# Mutating a minibinder against a Paenibacillus spore coat protein

The starting design was a 79-residue minibinder of three helices, set against a largely helical surface of a spore coat protein from Paenibacillus.

Target sequence: MNSQINLPEEDIANTILADLKRVTREYATAATESVCPQIRLMFTDLLNDTLTMQGDLYTALKQANMYNASSPVLQQEIDKQVIQYKQTQQKTMQFAQQNAHIQ

Starting binder sequence: SLREIIERYLALVPKERRALEQLRSFLDYHIENGDDPEFIEELASNLGYFAAIVNGGSREEAEEAAREALAEYRERRRQ

Predicted structure:
Amino acid sequence: MNSQINLPEEDIANTILADLKRVTREYATAATESVCPQIRLMFTDLLNDTLTMQGDLYTALKQANMYNASSPVLQQEIDKQVIQYKQTQQKTMQFAQQNAHIQ
Amino acid sequence: SLREIIERYLALVPKERRALEQLRSFLDYHIENGDDPEFIEELASNLGYFAAIVNGGSREEAEEAAREALAEYRERRRQ
Repeated sequence: MNSQINLPEEDIANTILADLKRVTREYATAATESVCPQIRLMFTDLLNDTLTMQGDLYTALKQANMYNASSPVLQQEIDKQVIQYKQTQQKTMQFAQQNAHIQ
Repeated sequence: SLREIIERYLALVPKERRALEQLRSFLDYHIENGDDPEFIEELASNLGYFAAIVNGGSREEAEEAAREALAEYRERRRQ
């Protein structure tokens, strides 16, 4: 086990990486299926962002394995931000479902 | 750093929300202008699908959301 990054941070990073891989596939599919250039560009932009984050996350995980930067304060901040993200995702889903009736 | 990447990942949420809002606005625009119903159906399905995806849904849940959004558009069109 790498002593330069603790397990909770590694678990959070792997969760983020898994989510990035999941949405990257969906944004790539959406871009290839979009006939409207404006919609295709929107999904292409999201795709590029998620691919860049995947690469940067992988590089950051490698660097953390060579440098001990883990701390309880950092872990608490990461946990709080993940919780906030999940709450925002739930609100977005509720909004989309509530607005599924189209005028 | 890992912290910077996590912060950028969390910043993805408002970008995804803006993309959904843009897709919804594009859908509303084409409905109001009486555009091709097949094109509008594609937009409605996409809106439902990707709303579920960004909210962490499985592909199966996203497919169901797409069908629901499409059905609601068809219902409203008949009204």

All structures and changes in binding described here were computed, not measured.

Binder helix 1 laid I5, I6, Y9, L12, A19, L23 and F26 along a mostly hydrophobic stretch of the target. Beside them, binder R8 and K15 formed salt bridges with target D56 and D49, while binder Y9 and E16 hydrogen-bonded to target D19 and Y27. Helix 2 placed Y49, F50 and I53 around target E26, which also paired with R59 of binder helix 3.

## L10T+A19L

In binder helix 1, L10 grazed target Y85 and A19 rested on target M42. The prediction for L10T+A19L was affinity-neutral, so the starting design was kept. T10 made no lasting contact, while L19 reached target M42, F43 and L46, and binder K15 gained a salt bridge to target D45. There appeared to be room for leucine at position 19, although the pair brought no net benefit.

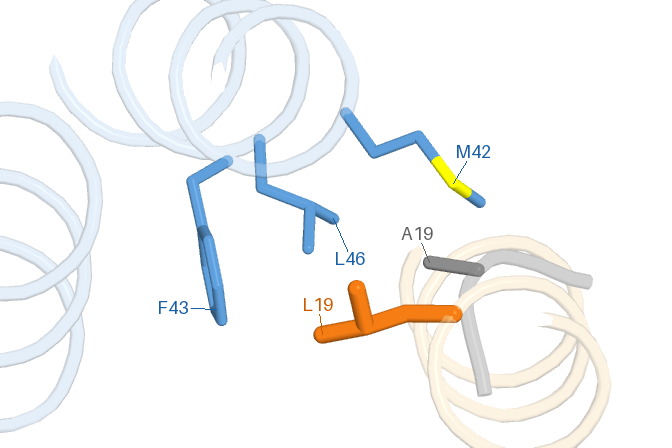
A19L beside target M42, F43 and L46, with the old side chain gray, the new one orange and target residues blue. These views use one predicted model apiece and draw its polar contacts as dashes; the discussion ignores those that don't recur across predictions.

## R76L

R76, in binder helix 3, had no stable contact with the target. R76L was modelled as a probable wash and was not retained. Leucine found no partner either, which likely explained why losing the charge mattered little.

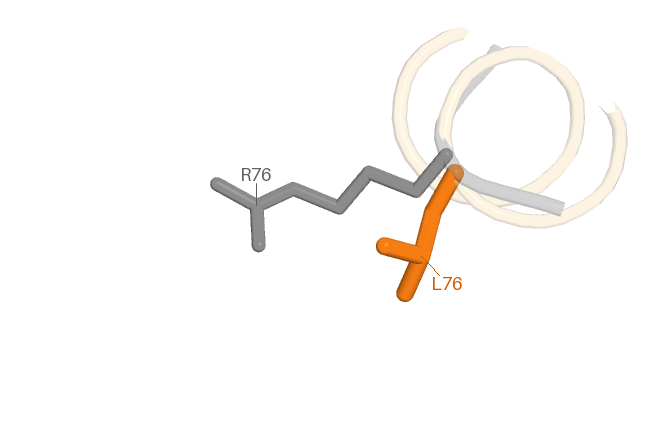
R76L, with the old binder laid onto the new pose and no target residue near enough to draw.

## R24L+E72Q

Neither R24 in binder helix 1 nor E72 in helix 3 engaged the target consistently. In the R24L+E72Q variant, predicted recognition of the target was far poorer. The binder could no longer be placed reliably, and the pair was discarded. The contacts did not explain this loss.

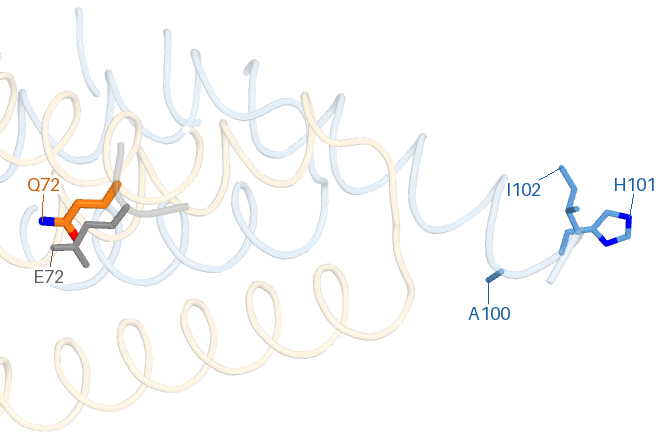
E72Q near target A100, H101 and I102.

## E16D

E16, in binder helix 1, hydrogen-bonded to target Y27. The E16D variant was predicted to bind far worse and was rejected. No dependable model of the complex emerged. Aspartate keeps the charge but is one methylene shorter, so the carboxylate may have fallen short of the tyrosine. Its lower helix propensity could also have contributed.

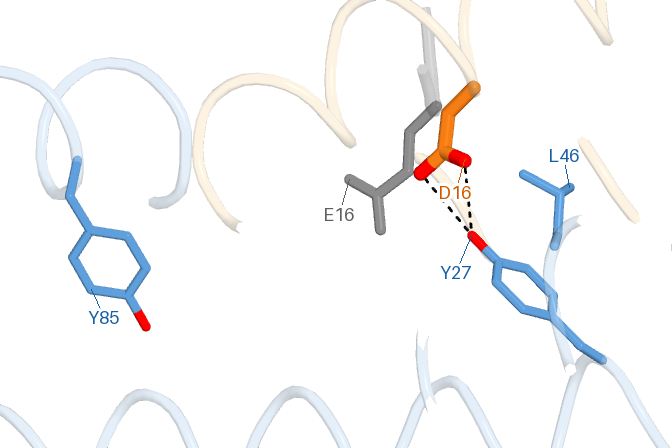
E16D with target Y27, L46 and Y85.

## R8Y+R76W

Binder R8 formed a salt bridge from helix 1 to target D56, whereas R76 in helix 3 had no target partner. Applied together, R8Y+R76W yielded a binder computed to be about equivalent to the best design so far, and neither mutation was kept. Y8 packed against target M53 and D56 and hydrogen-bonded to the latter, plausibly compensating for the salt bridge. W76 met target I102, but this and other added contacts produced no evident gain.

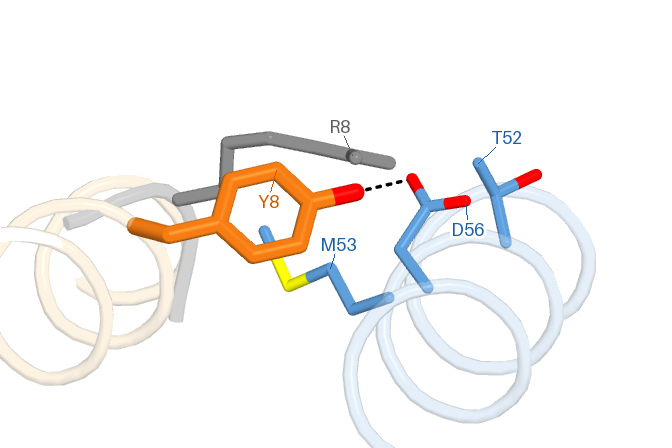
R8Y with target T52, M53 and D56.

## E7G+R17A

E7 and R17 lay in binder helix 1 without a persistent hold on the target. Predicted affinity following E7G+R17A turned out essentially unchanged, and the starting design stayed in place. The binder shifted its position, but neither new residue engaged the target, suggesting that these two charges were dispensable as a pair.

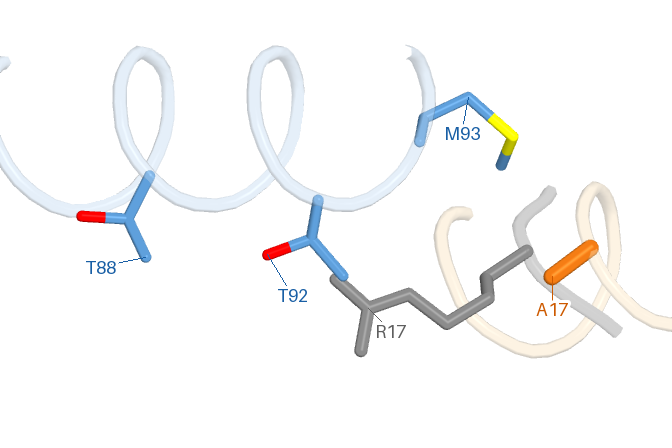
R17A near target T88, T92 and M93.

## L12M+L20F+F50M

In binder helix 1, L12 lay against target T50 and M53, while L20 had no regular partner. F50, in helix 2, nestled among target E26, Y27, A30 and F43. The computation classed L12M+L20F+F50M as affinity-reducing, and the set was dropped. The binding arrangement became uncertain. Flexible methionines may have filled the two packing sites less well, but no mutation could be singled out.

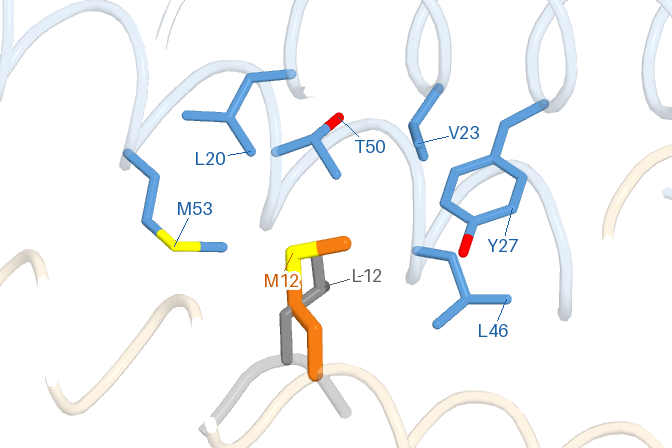
L12M among target L20, V23, Y27, L46, T50 and M53.

## I5V+F26Y

Near opposite ends of binder helix 1, I5 touched target D56 and L57, and F26 touched target C36 and I39. Against the target, I5V+F26Y was predicted to make little difference and was not adopted. Both new residues kept the same partners as the binder shifted, and binder L2 reached target A60. These conservative replacements probably preserved enough nonpolar surface.

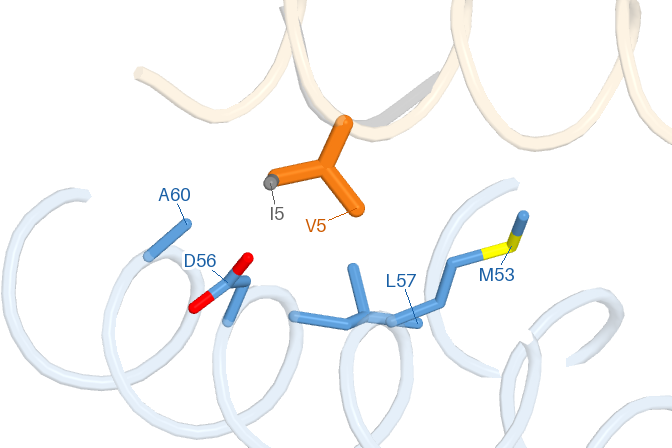
I5V with target M53, D56, L57 and A60.

## Y9L+E42Q+A52W

Y9, in binder helix 1, packed against target I16, D19 and L20 and hydrogen-bonded to D19. In helix 2, E42 brushed target E33 and V35, and A52 had no settled contact. With Y9L+E42Q+A52W, modelled recognition was much poorer, and the variant was set aside. No convincing placement was found. Loss of the tyrosine ring and hydroxyl was a plausible cause, though the bulky W52 or the change at position 42 could have shared responsibility.

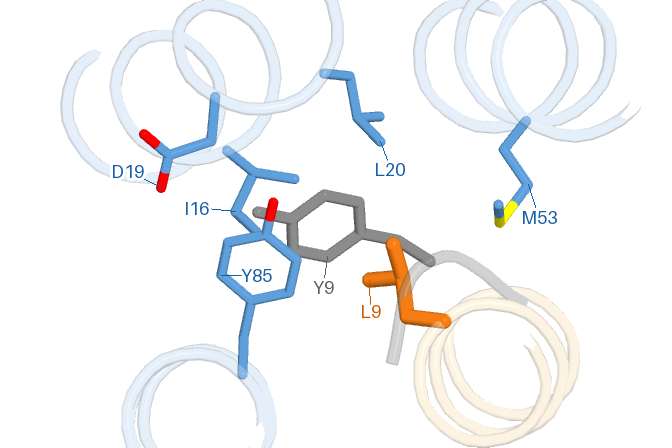
Y9L with target I16, D19, L20, M53 and Y85.

## R8H+Y9K+I53L

In binder helix 1, R8 paired with target D56, and Y9 occupied the site formed by target I16, D19 and L20. I53, in helix 2, touched target E26 and made a backbone hydrogen bond to target R22. The R8H+Y9K+I53L variant was expected to bind far worse and was not kept. Its contacts could not be assigned with confidence. Lysine might in principle pair with target D19, but it probably replaced the aromatic packing poorly. The other mutations were not tested separately.

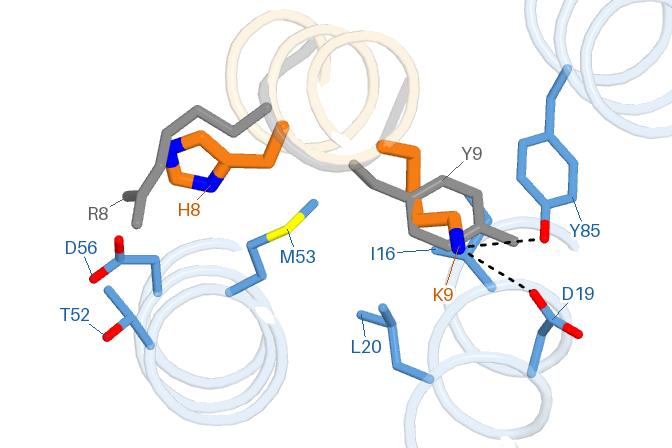
Y9K and R8H with target I16, D19, L20, T52, M53, D56 and Y85.

## S1Y+Y9I

S1, at the binder's amino terminus, made no sustained contact, while Y9 both packed on the target and bonded to its D19. S1Y+Y9I yielded a much looser binder in the prediction, with no well-defined docking, and was discarded. All three variants lacking Y9 had thus fared badly. Each carried other mutations, but together they suggested that this site needed the ring, the hydroxyl or both.

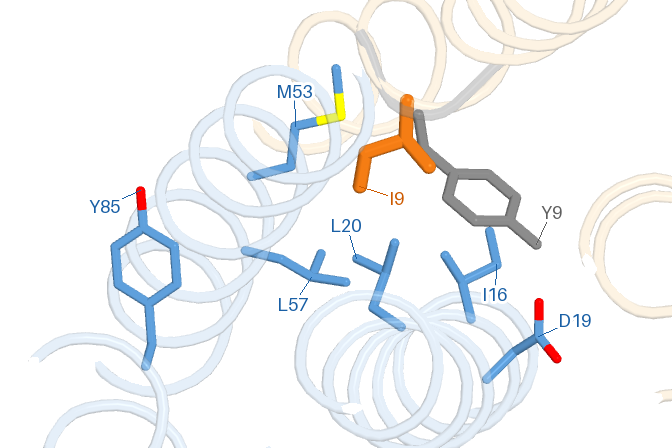
Y9I with target I16, D19, L20, M53, L57 and Y85.

## E7R+L27P+N55Q

E7 and L27 of binder helix 1 had no firm target contacts, and N55 of helix 2 only skimmed target Q90. Computed affinity following E7R+L27P+N55Q turned out far lower, so the starting design again remained. The complex could not be modelled with assurance. Proline lacks the amide hydrogen needed for helical hydrogen bonding, so P27 may have distorted helix 1, although its effect was not isolated.

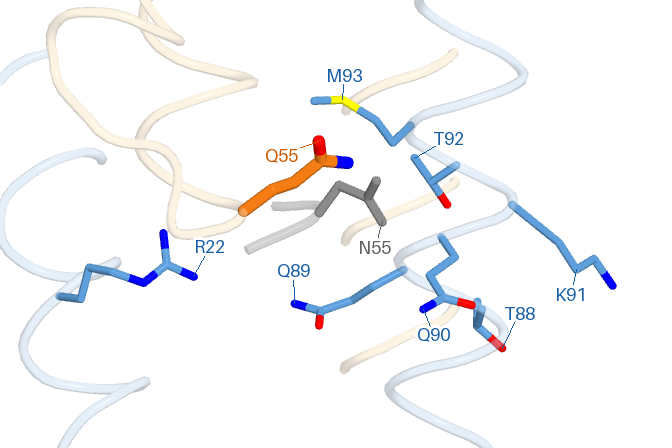
N55Q, with the variant laid onto the earlier design's pose, near target R22 and T88 through M93.

## E16F+R76Q

Binder E16 supplied the hydrogen bond from helix 1 to target Y27, and R76 in helix 3 had no lasting contact. E16F+R76Q was predicted to be affinity-reducing and was rejected. The binder's position was left in doubt. Because position 76 had tolerated other residues, E16F was the likelier cause. Phenylalanine lacks the carboxylate and aspartate lacks the reach, so both results were consistent with a need for glutamate's bond to target Y27.

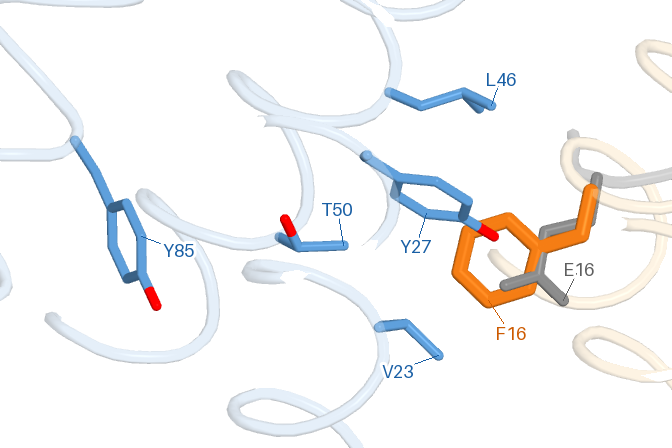
E16F with target V23, Y27, L46, T50 and Y85.

## A51G

A51, in binder helix 2, did not touch the target steadily. A51G came out of the modelling as a probable wash and was not carried forward. G51 made glancing contact with target A96, and binder E21 met target F95. These peripheral contacts apparently added little.

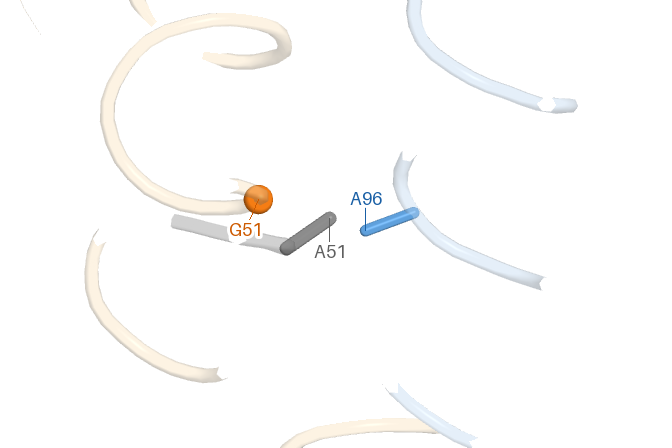
A51G beside target A96.

## Y49W+I53V

In binder helix 2, Y49 and I53 both packed against target E26. Y49 also hydrogen-bonded to that residue, and the I53 backbone bonded to target R22. In the Y49W+I53V variant, predicted recognition was better, making it the best design so far.

W49 gave up the tyrosine's hydrogen bond but spread across target E26, A30 and F43. V53 kept its predecessor's contacts and added target Y27. Between them, binder F50 exchanged target E26 and A30 for M42 and L46, while binder R59 gained packing against target E26. The larger ring and smaller branched residue may together have seated helix 2 better on the hydrophobic surface, but neither could be credited alone.

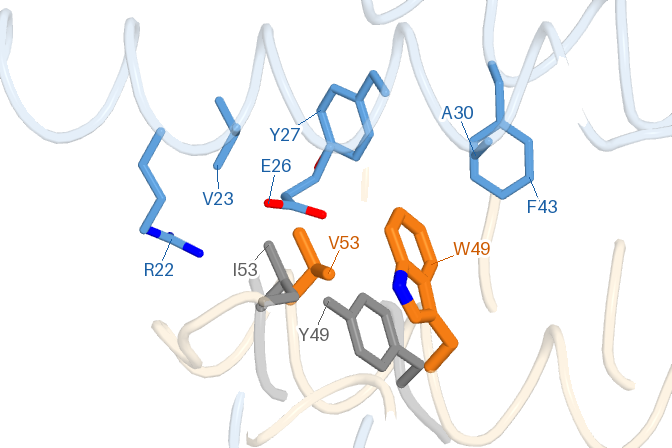
I53V and Y49W with target R22, V23, E26, Y27, A30 and F43.

## E42N

In the design carrying Y49W+I53V, E42 of binder helix 2 only lightly touched target E33 and V35. The E42N variant was predicted to bind better and became the best design so far.

N42 hydrogen-bonded to the backbone of target E33 and V35, where a helix gives way to a loop, and packed against V35. Binder N46 gained a hydrogen bond to target S34 and contact with F43. Binder L20 met target N99, though binder I6 lost target I16. An amide can both donate and accept hydrogen bonds, which likely suited this exposed backbone. Removing a negative charge near target E33 may also have helped. The earlier E42Q offered no fair comparison, having accompanied the loss of Y9.

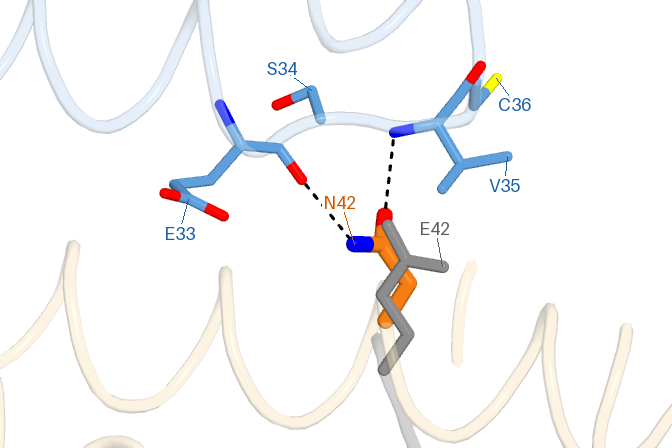
E42N with target E33, S34, V35 and C36.

## I5L+V13K+N46Q

With N42 in place, I5 of binder helix 1 rested on target D56 and L57, and V13 on target T88 and T92. N46, in helix 2, bonded to target S34 and touched F43. Applied to this binder, I5L+V13K+N46Q yielded tighter predicted binding, and all three mutations were carried forward.

L5 kept the same partners, while K13 formed a salt bridge with target D19. Q46 retained the bond to target S34, packed against it and added a hydrogen bond to the backbone of target A30. Binder I6 regained target I16, although binder W49 lost a hydrogen bond to the target E26 backbone and binder L27 left target I102. The new charge pair and glutamine's longer reach were both plausible contributors, but their shares were unknown.

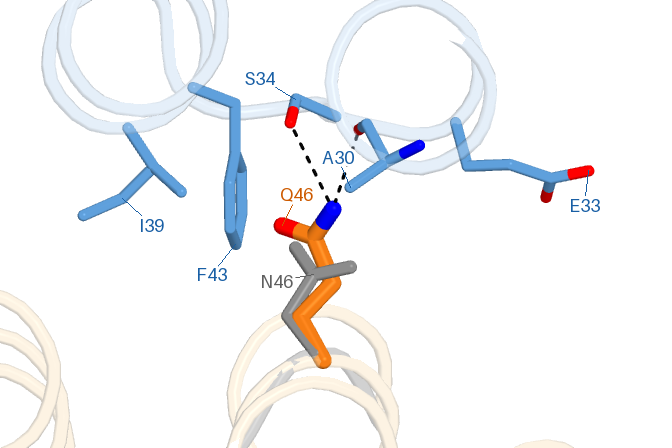
N46Q, with the old binder laid onto the new pose, beside target A30, E33, S34, I39 and F43.

## L2H+F26G+G57E

In binder helix 1, L2 packed against target E9, A60 and L61, and F26 against target C36, Q38 and I39. G57, in a binder loop, made a backbone hydrogen bond to target R22. Predicted affinity following L2H+F26G+G57E turned out lower than for the best design so far, and the mutations were dropped.

H2 only grazed the former partners and target A64, G26 made no stable contact, and E57 brushed target R22 without the hydrogen bond. Binder L10 also left target Y85, and binder R59 lost its packing on target E26 and a bond to T29. The decline probably reflected weakening at several sites, which this variant could not separate.

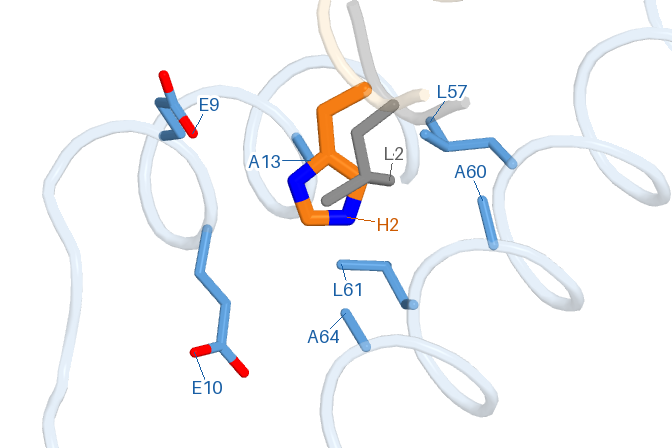
L2H with target E9, E10, A13, L57, A60, L61 and A64.

## Y49W+I53V+E42N+I5L+V13K+N46Q

The best design overall combined these six mutations. It was predicted to bind far better than the starting design, and its interface was modelled with confidence.

Final binder sequence: SLRELIERYLALKPKERRALEQLRSFLDYHIENGDDPEFIENLASQLGWFAAVVNGGSREEAEEAAREALAEYRERRRQ

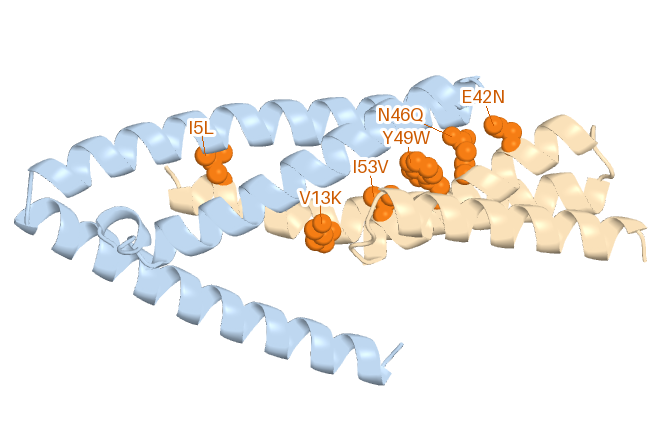
The whole final complex, with the target pale blue, the binder pale orange and side chains that differ from the start as orange spheres.

## What the target wanted from a binder

Along binder helix 1, the predictions favored hydrophobic side chains at positions 2, 5, 6, 12, 19 and 23, with an aromatic ring at 26. Modest changes at 5, 19 and 26 were tolerated. The strictest preferences appeared to be tyrosine at 9, against target I16, D19 and L20, and glutamate at 16, reaching target Y27. Basic residues at 8, 13 and 15 complemented the target's aspartates, although tyrosine also served at 8.

Along binder helix 2, the predictions favored the amides N42 and Q46, bonding to the target between A30 and V35. They also favored aromatic W49 and F50 with the smaller V53, covering target E26, Y27 and the neighboring hydrophobic surface. Binder G57 and R59 completed the interface at target R22 and E26.

The predictions argued against shortening or replacing binder E16. Less directly, because the mutations came in groups, they disfavored replacing Y9, introducing methionines at 12 and 50, stripping the packing at 2 and 26, or placing proline within helix 1. Additional contacts did not always improve predicted binding, and residues without target contacts were not always safe to change.